Side-chain recognition at an antibody interface with bacterial urease

The target is a bacterial urease, or possibly one domain of it: MLALRSSCEHCNVPLSPESGEAMICSFECTFCITCVTELLKEVCPNCGGGFEKRPVRPKELLIKYPASTTVVHKPVAIVAHHKTIKA

The starting binder is an antibody Fv: VH: EVQLVQSGAEVKKPGASVKVSCKASGYTFDRFIMHWVRQAPGQGLEWIGGILPYADSTYYRRKFQGRVTMTADTSTSTVYMELSSLRSEDTAVYYCARLLYPYYPEEDRGDYWGQGTLVTVSS VL: DVQVTQSPSSLSASVGDRVTITCRSSQSVTSISGGNRLSWYLHKPGKAPQLLIYDASTRASGVPDRFSGSGSGTDFTLTISSLQPEDFATYYCLQDYIGPDTFGQGTKVEIK

The two are predicted to dock like this:
């Protein structure tokens, strides 16, 4: 079950469960679309994989199956990250 | 409507610093990267760096690293670019810009530039 | 850093001419999703740069049909099919993939 993390791991912007701006990798590392496209260049800094748009959980199901309250904020060293990306 | 309004022209001596402002309106200021680009007389466009205001997250071209500082004030929707240890080759028109990115939602897809700020460095 | 080289550095042309400008990057600017992180700008003295083409081939809103872009990977072309009086300007390509964003050195299109 997706945890639905509450914020972008890089910039810490809130990413509510209904947000259209949350992106996840295959290990569910969570970033906003701005960080993914503009800073991370579509490559996950933790696993090297790609990103997909996080699906929205229907609001009635959030009552029984709430989103994660855990904040993960681990800003990425962008210069170093870019050096690991192969064109 | 999106507008980027920059501070006025500056005249500086070598070794001084300059701080150029860019006030944004018409969009969610802190969620988009603000870029800074300059053009020296007779030269091409040169990207300096960018800032994501929400996180104060910056990325600078290597040649400016250590001399440039970009900051944002979300209460006034204003980005600042400060360039220190000025040299005559820093004489240029400086632009702020919110560049178009095709991955943004369609309502946020736009390319917007400030009017430019002339910085003149002379002894 | 990615180097970006435009050709030619300048050209003279008449109204109605077909103009072709090329841009080459030192490494691929194609992202994992297949997008080409390459844009074309028009710049006139005293004015801010104006976006013409993004994603290598997509015209920005309000840009006339005479402007077209093509290419992928490292080699890109801007074509103006029939040059108009307002098209005499300097043209720049911009890569924004890996590392610092990089403009080409520019191509000045002058009236013959």
């Amino acid at each position: 079950m997706l945890a639905l993390r509450s914020s972008c791991e890089h910039c810490n912007v809130p990413l509510s469960p209904e947000s259209g701006e949350a992106m996840i990798c295959s290990f569910e590392c969570t970033f906003c679309i701005t960080c993914v496209t503009e800073l991370l260049k579509e490559v996950c800094p933790n696993c090297g994989g790609g990103f997909e748009k996080r699906p929205v959980r229907p609001k009635e199901l959030l009552i029984k199956y709430p989103a994660s309250t855990t904040v993960v904020h681990k800003p990425v060293a962008i210069v170093a990250h870019h050096k690991t990306i192969k064109a | 409507e999106v507008q980027l309004v920059q501070s006025g022209a500056e005249v500086k001596k070598p070794g001084a610093s300059v701080k150029v402002s860019c006030k944004a309106s018409g969009y969610t200021f802190d969620r988009f990267i603000m870029h800074w680009v300059r053009q020296a007389p007779g030269q091409g466009l040169e990207w300096i760096g960018g800032i994501l205001p929400y996180a104060d997250s910056t990325y600078y071209r290597r040649k400016f690293q250590g001399r440039v500082t970009m900051t944002a004030d979300t209460s006034t929707s204003t980005v600042y670019m400060e360039l220190s240890s000025l040299r005559s080759e820093d004489t240029a028109v400086y632009y702020c810009a919110r560049l178009l990115y095709p991955y943004y939602p369609e309502e946020d897809r736009g390319d917007y530039w400030g009017q430019g700020t002339l910085v003149t460095v002379s002894s | 850093d990615v180097q970006v080289t435009q050709s030619p550095s300048s050209l003279s042309a008449s109204v109605g001419d077909r103009v072709t400008i090329t841009c080459r990057s030192s490494q691929s600017v194609t992202s994992i999703s297949g997008g080409n992180r390459l844009s074309w700008y028009l710049h006139k003295p005293g004015k801010a740069p104006q976006l013409l083409i993004y994603d290598a081939s997509t015209r920005a809103s309000g840009v006339p049909d005479r402007f077209s872009g093509s290419g992928s990977g490292t080699d890109f072309t801007l074509t103006i099919s029939s040059l108009q009086p307002e098209d005499f300007a300097t043209y720049y390509c911009l890569q924004d993939y890996i590392g610092p964003d990089t403009f080409g050195q520019g191509t000045k299109v002058e009236i013959k």

Binder residues carry the prefix VH or VL, and unprefixed residues belong to the target. Numbering runs sequentially along each chain and follows no antibody scheme. All structures and outcomes here are computed predictions, untested by experiment.

The site combines loops and helices. VH Leu52, Tyr54, Ala55 and Ser57 cover the loop from His10 to Val13, and VH Arg31 reaches Glu21 and Thr34. VH Ile33 and CDR-H3 lie against the helix bearing Thr37, Glu38 and Leu39. Just beyond it, CDR-L1 hydrogen-bonds to Glu42, while CDR-L3 holds Lys41 and extends to His82 and Ile85. Each trial is compared with the parent, the best design up to that point.

The first trial, VH Y101S, replaces a CDR-H3 tyrosine that rests against Glu38. Benchmarked against the parent, the variant ranks higher for predicted binding. The serine hydrogen-bonds to Glu38, although VL Ile32 loses contact with Glu42. A compact hydroxyl donor probably suits the carboxylate better than an aromatic ring does. The mutation is carried forward.

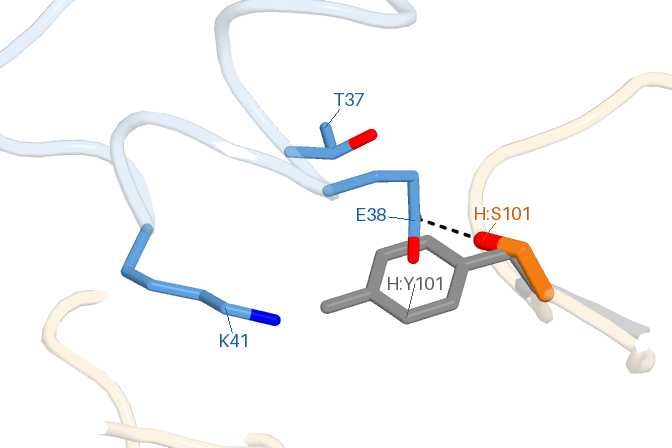
VH Y101S, with the old side chain in gray, the new one in orange, and target residues Thr37, Glu38 and Lys41 in blue. Only one of the repeated predictions is pictured each time, with dashes for its possible hydrogen bonds; the text follows the consensus of the predictions, so the two can differ.

VH A55G removes a CDR-H2 methyl group that lies against Cys11. The mutation is expected to improve binding. Glycine only grazes Cys11, but its neighbors gain: VH Leu52 packs against Cys11, VH Tyr54 meets Asn12, and VH Tyr59 hydrogen-bonds to His82. Glycine's small size or backbone freedom may let the loop settle more closely. This variant becomes the parent.

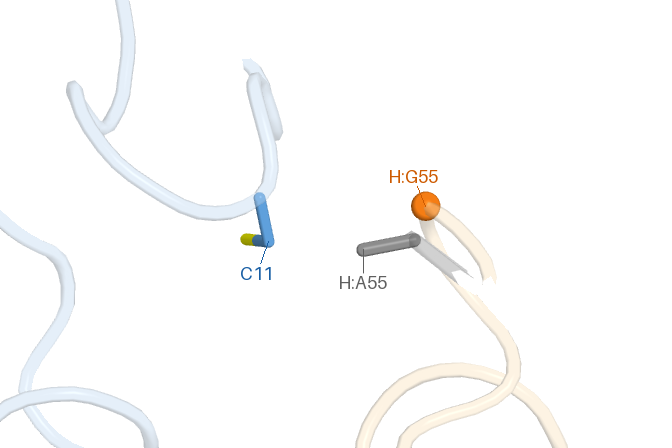
VH A55G beside target Cys11.

VL Y97L alters a CDR-L3 tyrosine that lies along Lys41 and makes a backbone hydrogen bond to it. Predicted affinity shows a decline from the parent. Leucine scarcely reaches Lys41, and the hydrogen bond disappears. Contacts also shift elsewhere, with VH Tyr59 leaving Val79 and its bond to His82 for Leu39, and VH Tyr104 moving from Glu38 to Thr34. A flat ring seems to support the lysine better than a branched chain does. The parent stands.

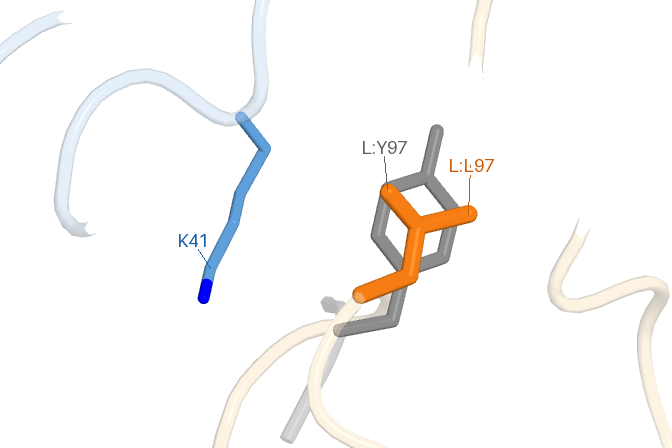
VL Y97L beside target Lys41.

VL Y97W puts a larger ring in place of the same tyrosine at Lys41. The variant's modelled affinity for the target decreases. Tryptophan keeps the backbone bond and touches both Lys41 and Glu42. VL Ile32 and VL Ser33 regain contacts with Glu42, but VL Arg37 loses its hydrogen bond to the Thr37 backbone. Aromaticity alone appears insufficient, and tyrosine's particular size or its hydroxyl may matter. Tyrosine is retained.

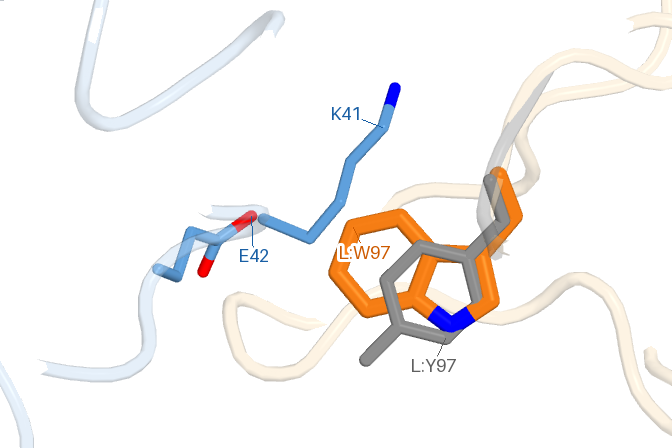
VL Y97W with target Lys41 and Glu42.

VH D30T changes a CDR-H1 aspartate that has no lasting contact with the target. The variant is likely to bind about as well as the parent. Threonine also finds no stable partner, suggesting that the charge here matters little. The mutation is not adopted.

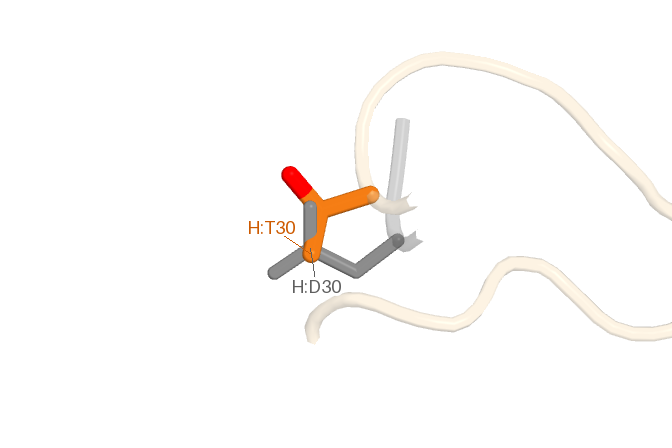
VH D30T, with no target residue near enough to draw.

VH D56G removes another acidic side chain, this one in CDR-H2 and likewise without a steady target contact. Set against the parent, the variant ranks about equally for predicted binding. Glycine adds no contact, so the benefit it brings at VH position 55 seems specific to that spot. The aspartate stays.

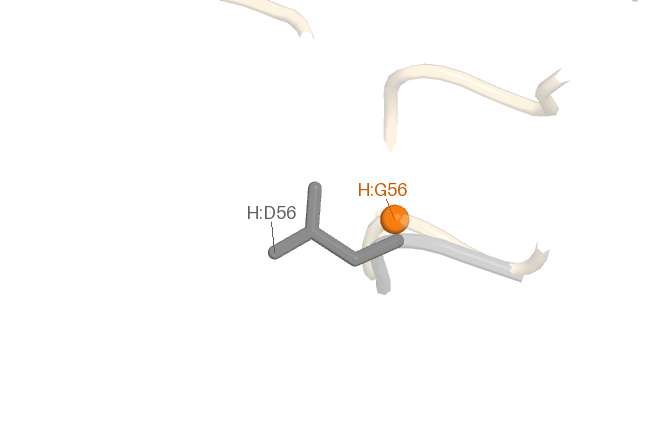
VH D56G, with no target residue in drawing range.

VL S31Y replaces a CDR-L1 serine that hydrogen-bonds to Glu42. The mutation is expected to weaken binding greatly. Tyrosine leans on Glu42 without forming that bond. VL Ser33 regains a backbone bond to Glu42, but VL Arg37 releases the Thr37 backbone. The bulky ring probably disturbs a closely fitted polar patch, and the parent is kept.

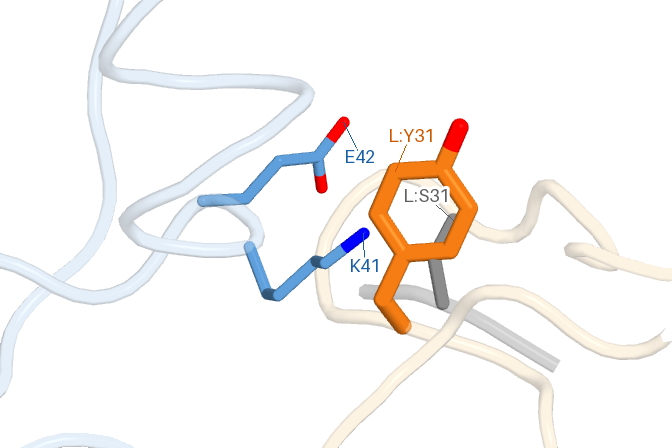
VL S31Y with target Lys41 and Glu42.

VH R31G removes a CDR-H1 arginine that touches Val13, forms a salt bridge with Glu21 and makes a backbone hydrogen bond to Thr34. The affinity prediction is a steep decline from the parent. The variant cannot be placed reliably on the target, so its contacts are unknown. Losing the long, positive side chain, loosening the backbone, or both could be responsible. Arginine remains.

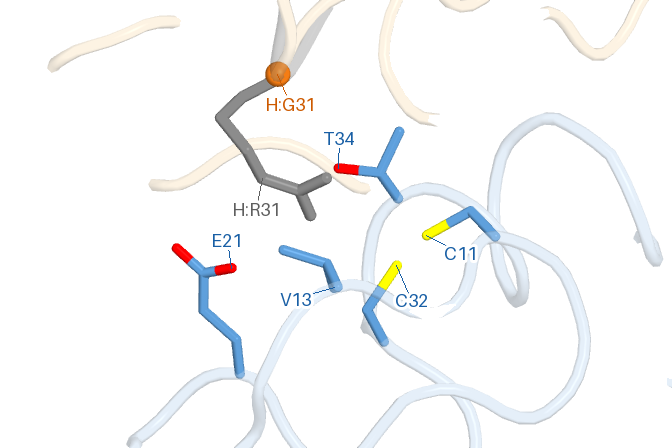
VH R31G laid onto the parent's pose, with target Cys11, Val13, Glu21, Cys32 and Thr34.

VL I98T introduces a hydroxyl where a CDR-L3 isoleucine sits against His82 and Ile85. The variant's computed affinity is essentially maintained. Threonine touches both residues too, perhaps because it shares isoleucine's beta-branched shape. The parent is unchanged.

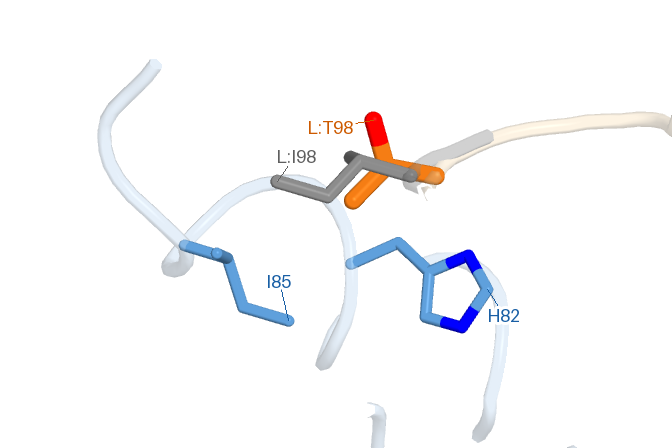
VL I98T with target His82 and Ile85.

VH R31K returns to the arginine that engages Val13, Glu21 and Thr34. The variant is predicted to bind about as tightly as the parent. Lysine keeps only the backbone bond to Thr34, so the salt bridge appears dispensable. Taken with the glycine result, this suggests that backbone restraint or general positive charge matters more than a specific ion pair. Lysine is not carried forward.

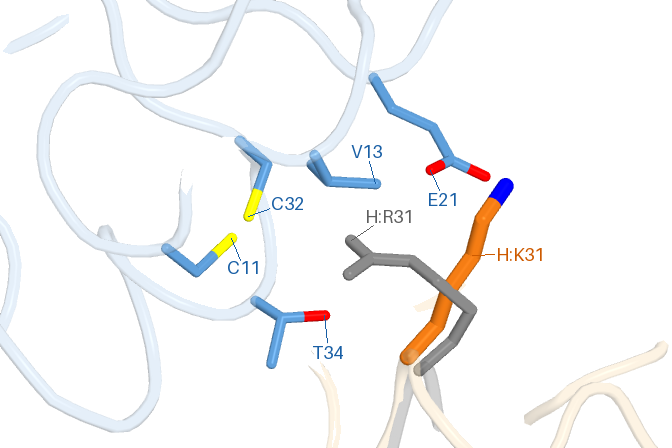
VH R31K with target Cys11, Val13, Glu21, Cys32 and Thr34.

VH Y103L exchanges a CDR-H3 ring lying across Thr37 and Glu42 for an aliphatic side chain. Compared with the parent, the variant ranks far lower for predicted binding. Leucine touches the same residues, VH Ile33 and VH Tyr104 gain contact with Thr34, and VL Arg37 forms a salt bridge with Glu42. These contacts do not explain the loss. The ring's shape may matter, as may its hydroxyl, since this tyrosine hydrogen-bonds to Glu42 in the starting model. Tyrosine stays.

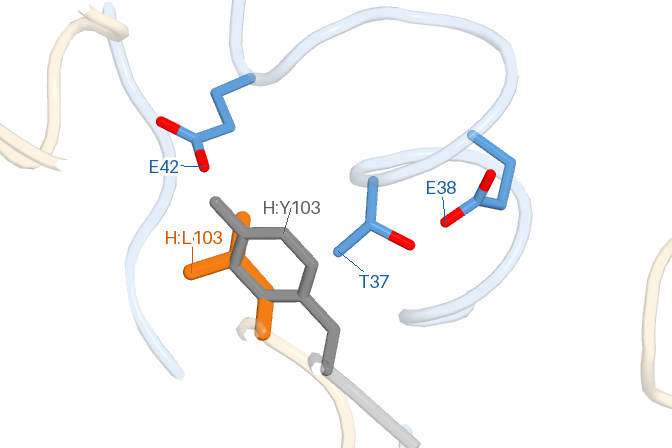
VH Y103L with target Thr37, Glu38 and Glu42.

VH G55N adds a polar side chain to the CDR-H2 glycine that brushes Cys11. The mutation is expected to weaken binding. Asparagine nevertheless packs against Cys11 and hydrogen-bonds to the His10 backbone. Both alanine and asparagine touch the target more than glycine does yet rank below it, so a side chain here may cost more in loop geometry than its contacts repay. Glycine is retained.

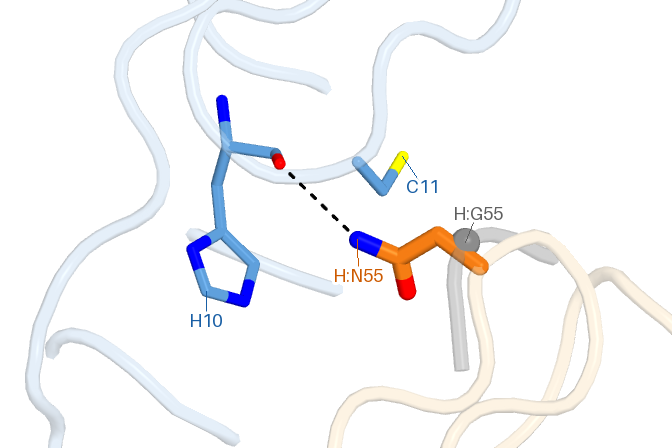
VH G55N with target His10 and Cys11.

VL G35Y places a ring at a CDR-L1 glycine with no persistent target contact. Predicted affinity shows an improvement over the parent. The tyrosine makes no steady contact either, but VL Ile32 again packs against Glu42, and VL Ser33 recovers its backbone bond to that residue. Meanwhile, the hydrogen bonds from VL Ser31 to Glu42 and from VL Arg37 to Thr37 lapse, as does the contact of VH Ile33 with Glu38. The benefit is presumably indirect, perhaps through a change in loop shape. This variant becomes the parent.

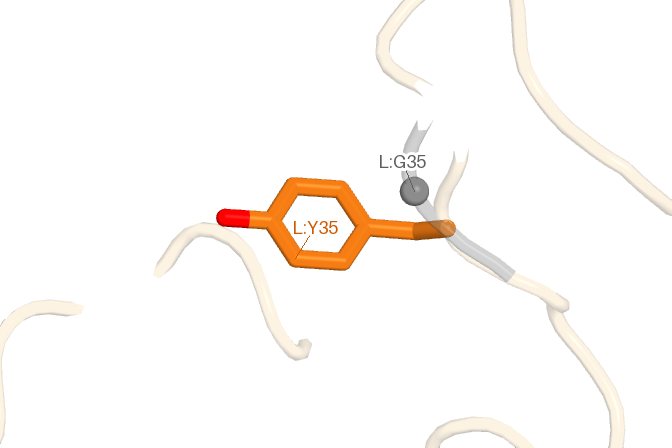
VL G35Y, with no target residue close enough to show.

VH D30T is now tested in the new parent, where the aspartate still lacks a stable target partner. The variant is expected to bind about as well as that parent. Threonine again makes no lasting contact, consistent with a peripheral position, and is not adopted.

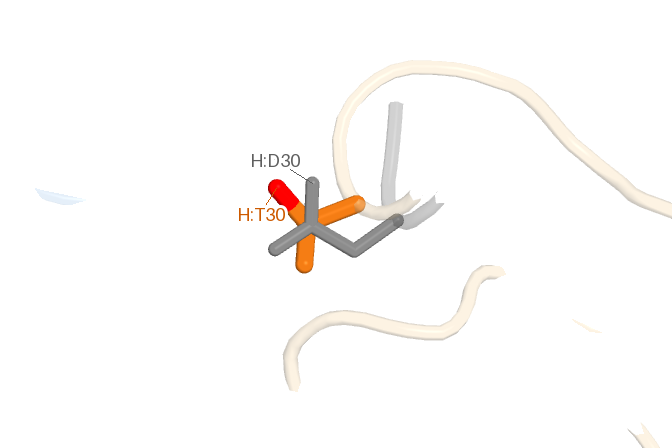
VH D30T, with no target residue within drawing distance.

VH D56G is also repeated, its aspartate still making no steady contact. Benchmarked against the parent, the variant ranks about level for computed binding. Glycine does not engage the target, and VH Tyr54 loses contact with Cys11 at no apparent cost. The parent stands.

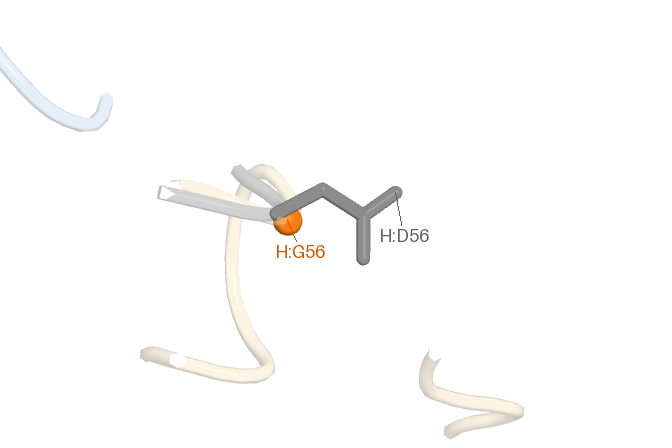
VH D56G, with no target residue near enough to appear.

The best design of the series combines VH Y101S, VH A55G and VL G35Y, and ranks far above the start for predicted binding: VH: EVQLVQSGAEVKKPGASVKVSCKASGYTFDRFIMHWVRQAPGQGLEWIGGILPYGDSTYYRRKFQGRVTMTADTSTSTVYMELSSLRSEDTAVYYCARLLSPYYPEEDRGDYWGQGTLVTVSS VL: DVQVTQSPSSLSASVGDRVTITCRSSQSVTSISGYNRLSWYLHKPGKAPQLLIYDASTRASGVPDRFSGSGSGTDFTLTISSLQPEDFATYYCLQDYIGPDTFGQGTKVEIK

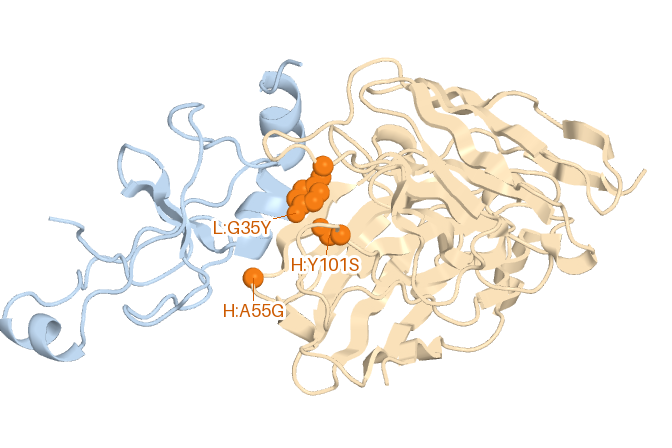
The final complex, with the target in pale blue, the binder in pale orange, and the changes VH Y101S, VH A55G and VL G35Y as orange spheres.

The predictions favor a binder that meets this target's acidic residues with small hydrogen-bond donors: VH Ser101 at Glu38 and VL Ser33 at Glu42. They favor tyrosine at VH 103, across Thr37 and Glu42, and at VL 97, along Lys41, where the CDR-L3 backbone also forms hydrogen bonds. The loop from His10 to Pro14 is covered by VH Leu52, Tyr54 and Ser57, with glycine preferred at VH 55. Either arginine or lysine serves at VH 31, near Glu21 and Thr34, and tyrosine at VL 35 appears to help without steadily touching the target.

VL 98 accepts isoleucine or threonine, and the mutations tried at VH 30 and VH 56 make little predicted difference. The predictions weigh most heavily against glycine at VH 31, leucine at VH 103 and a bulky tyrosine in place of VL Ser31. They also disfavor leucine or tryptophan at VL 97 and asparagine at VH 55. At this site, a side chain's fit within its loop seems a better guide than how much of the target it touches.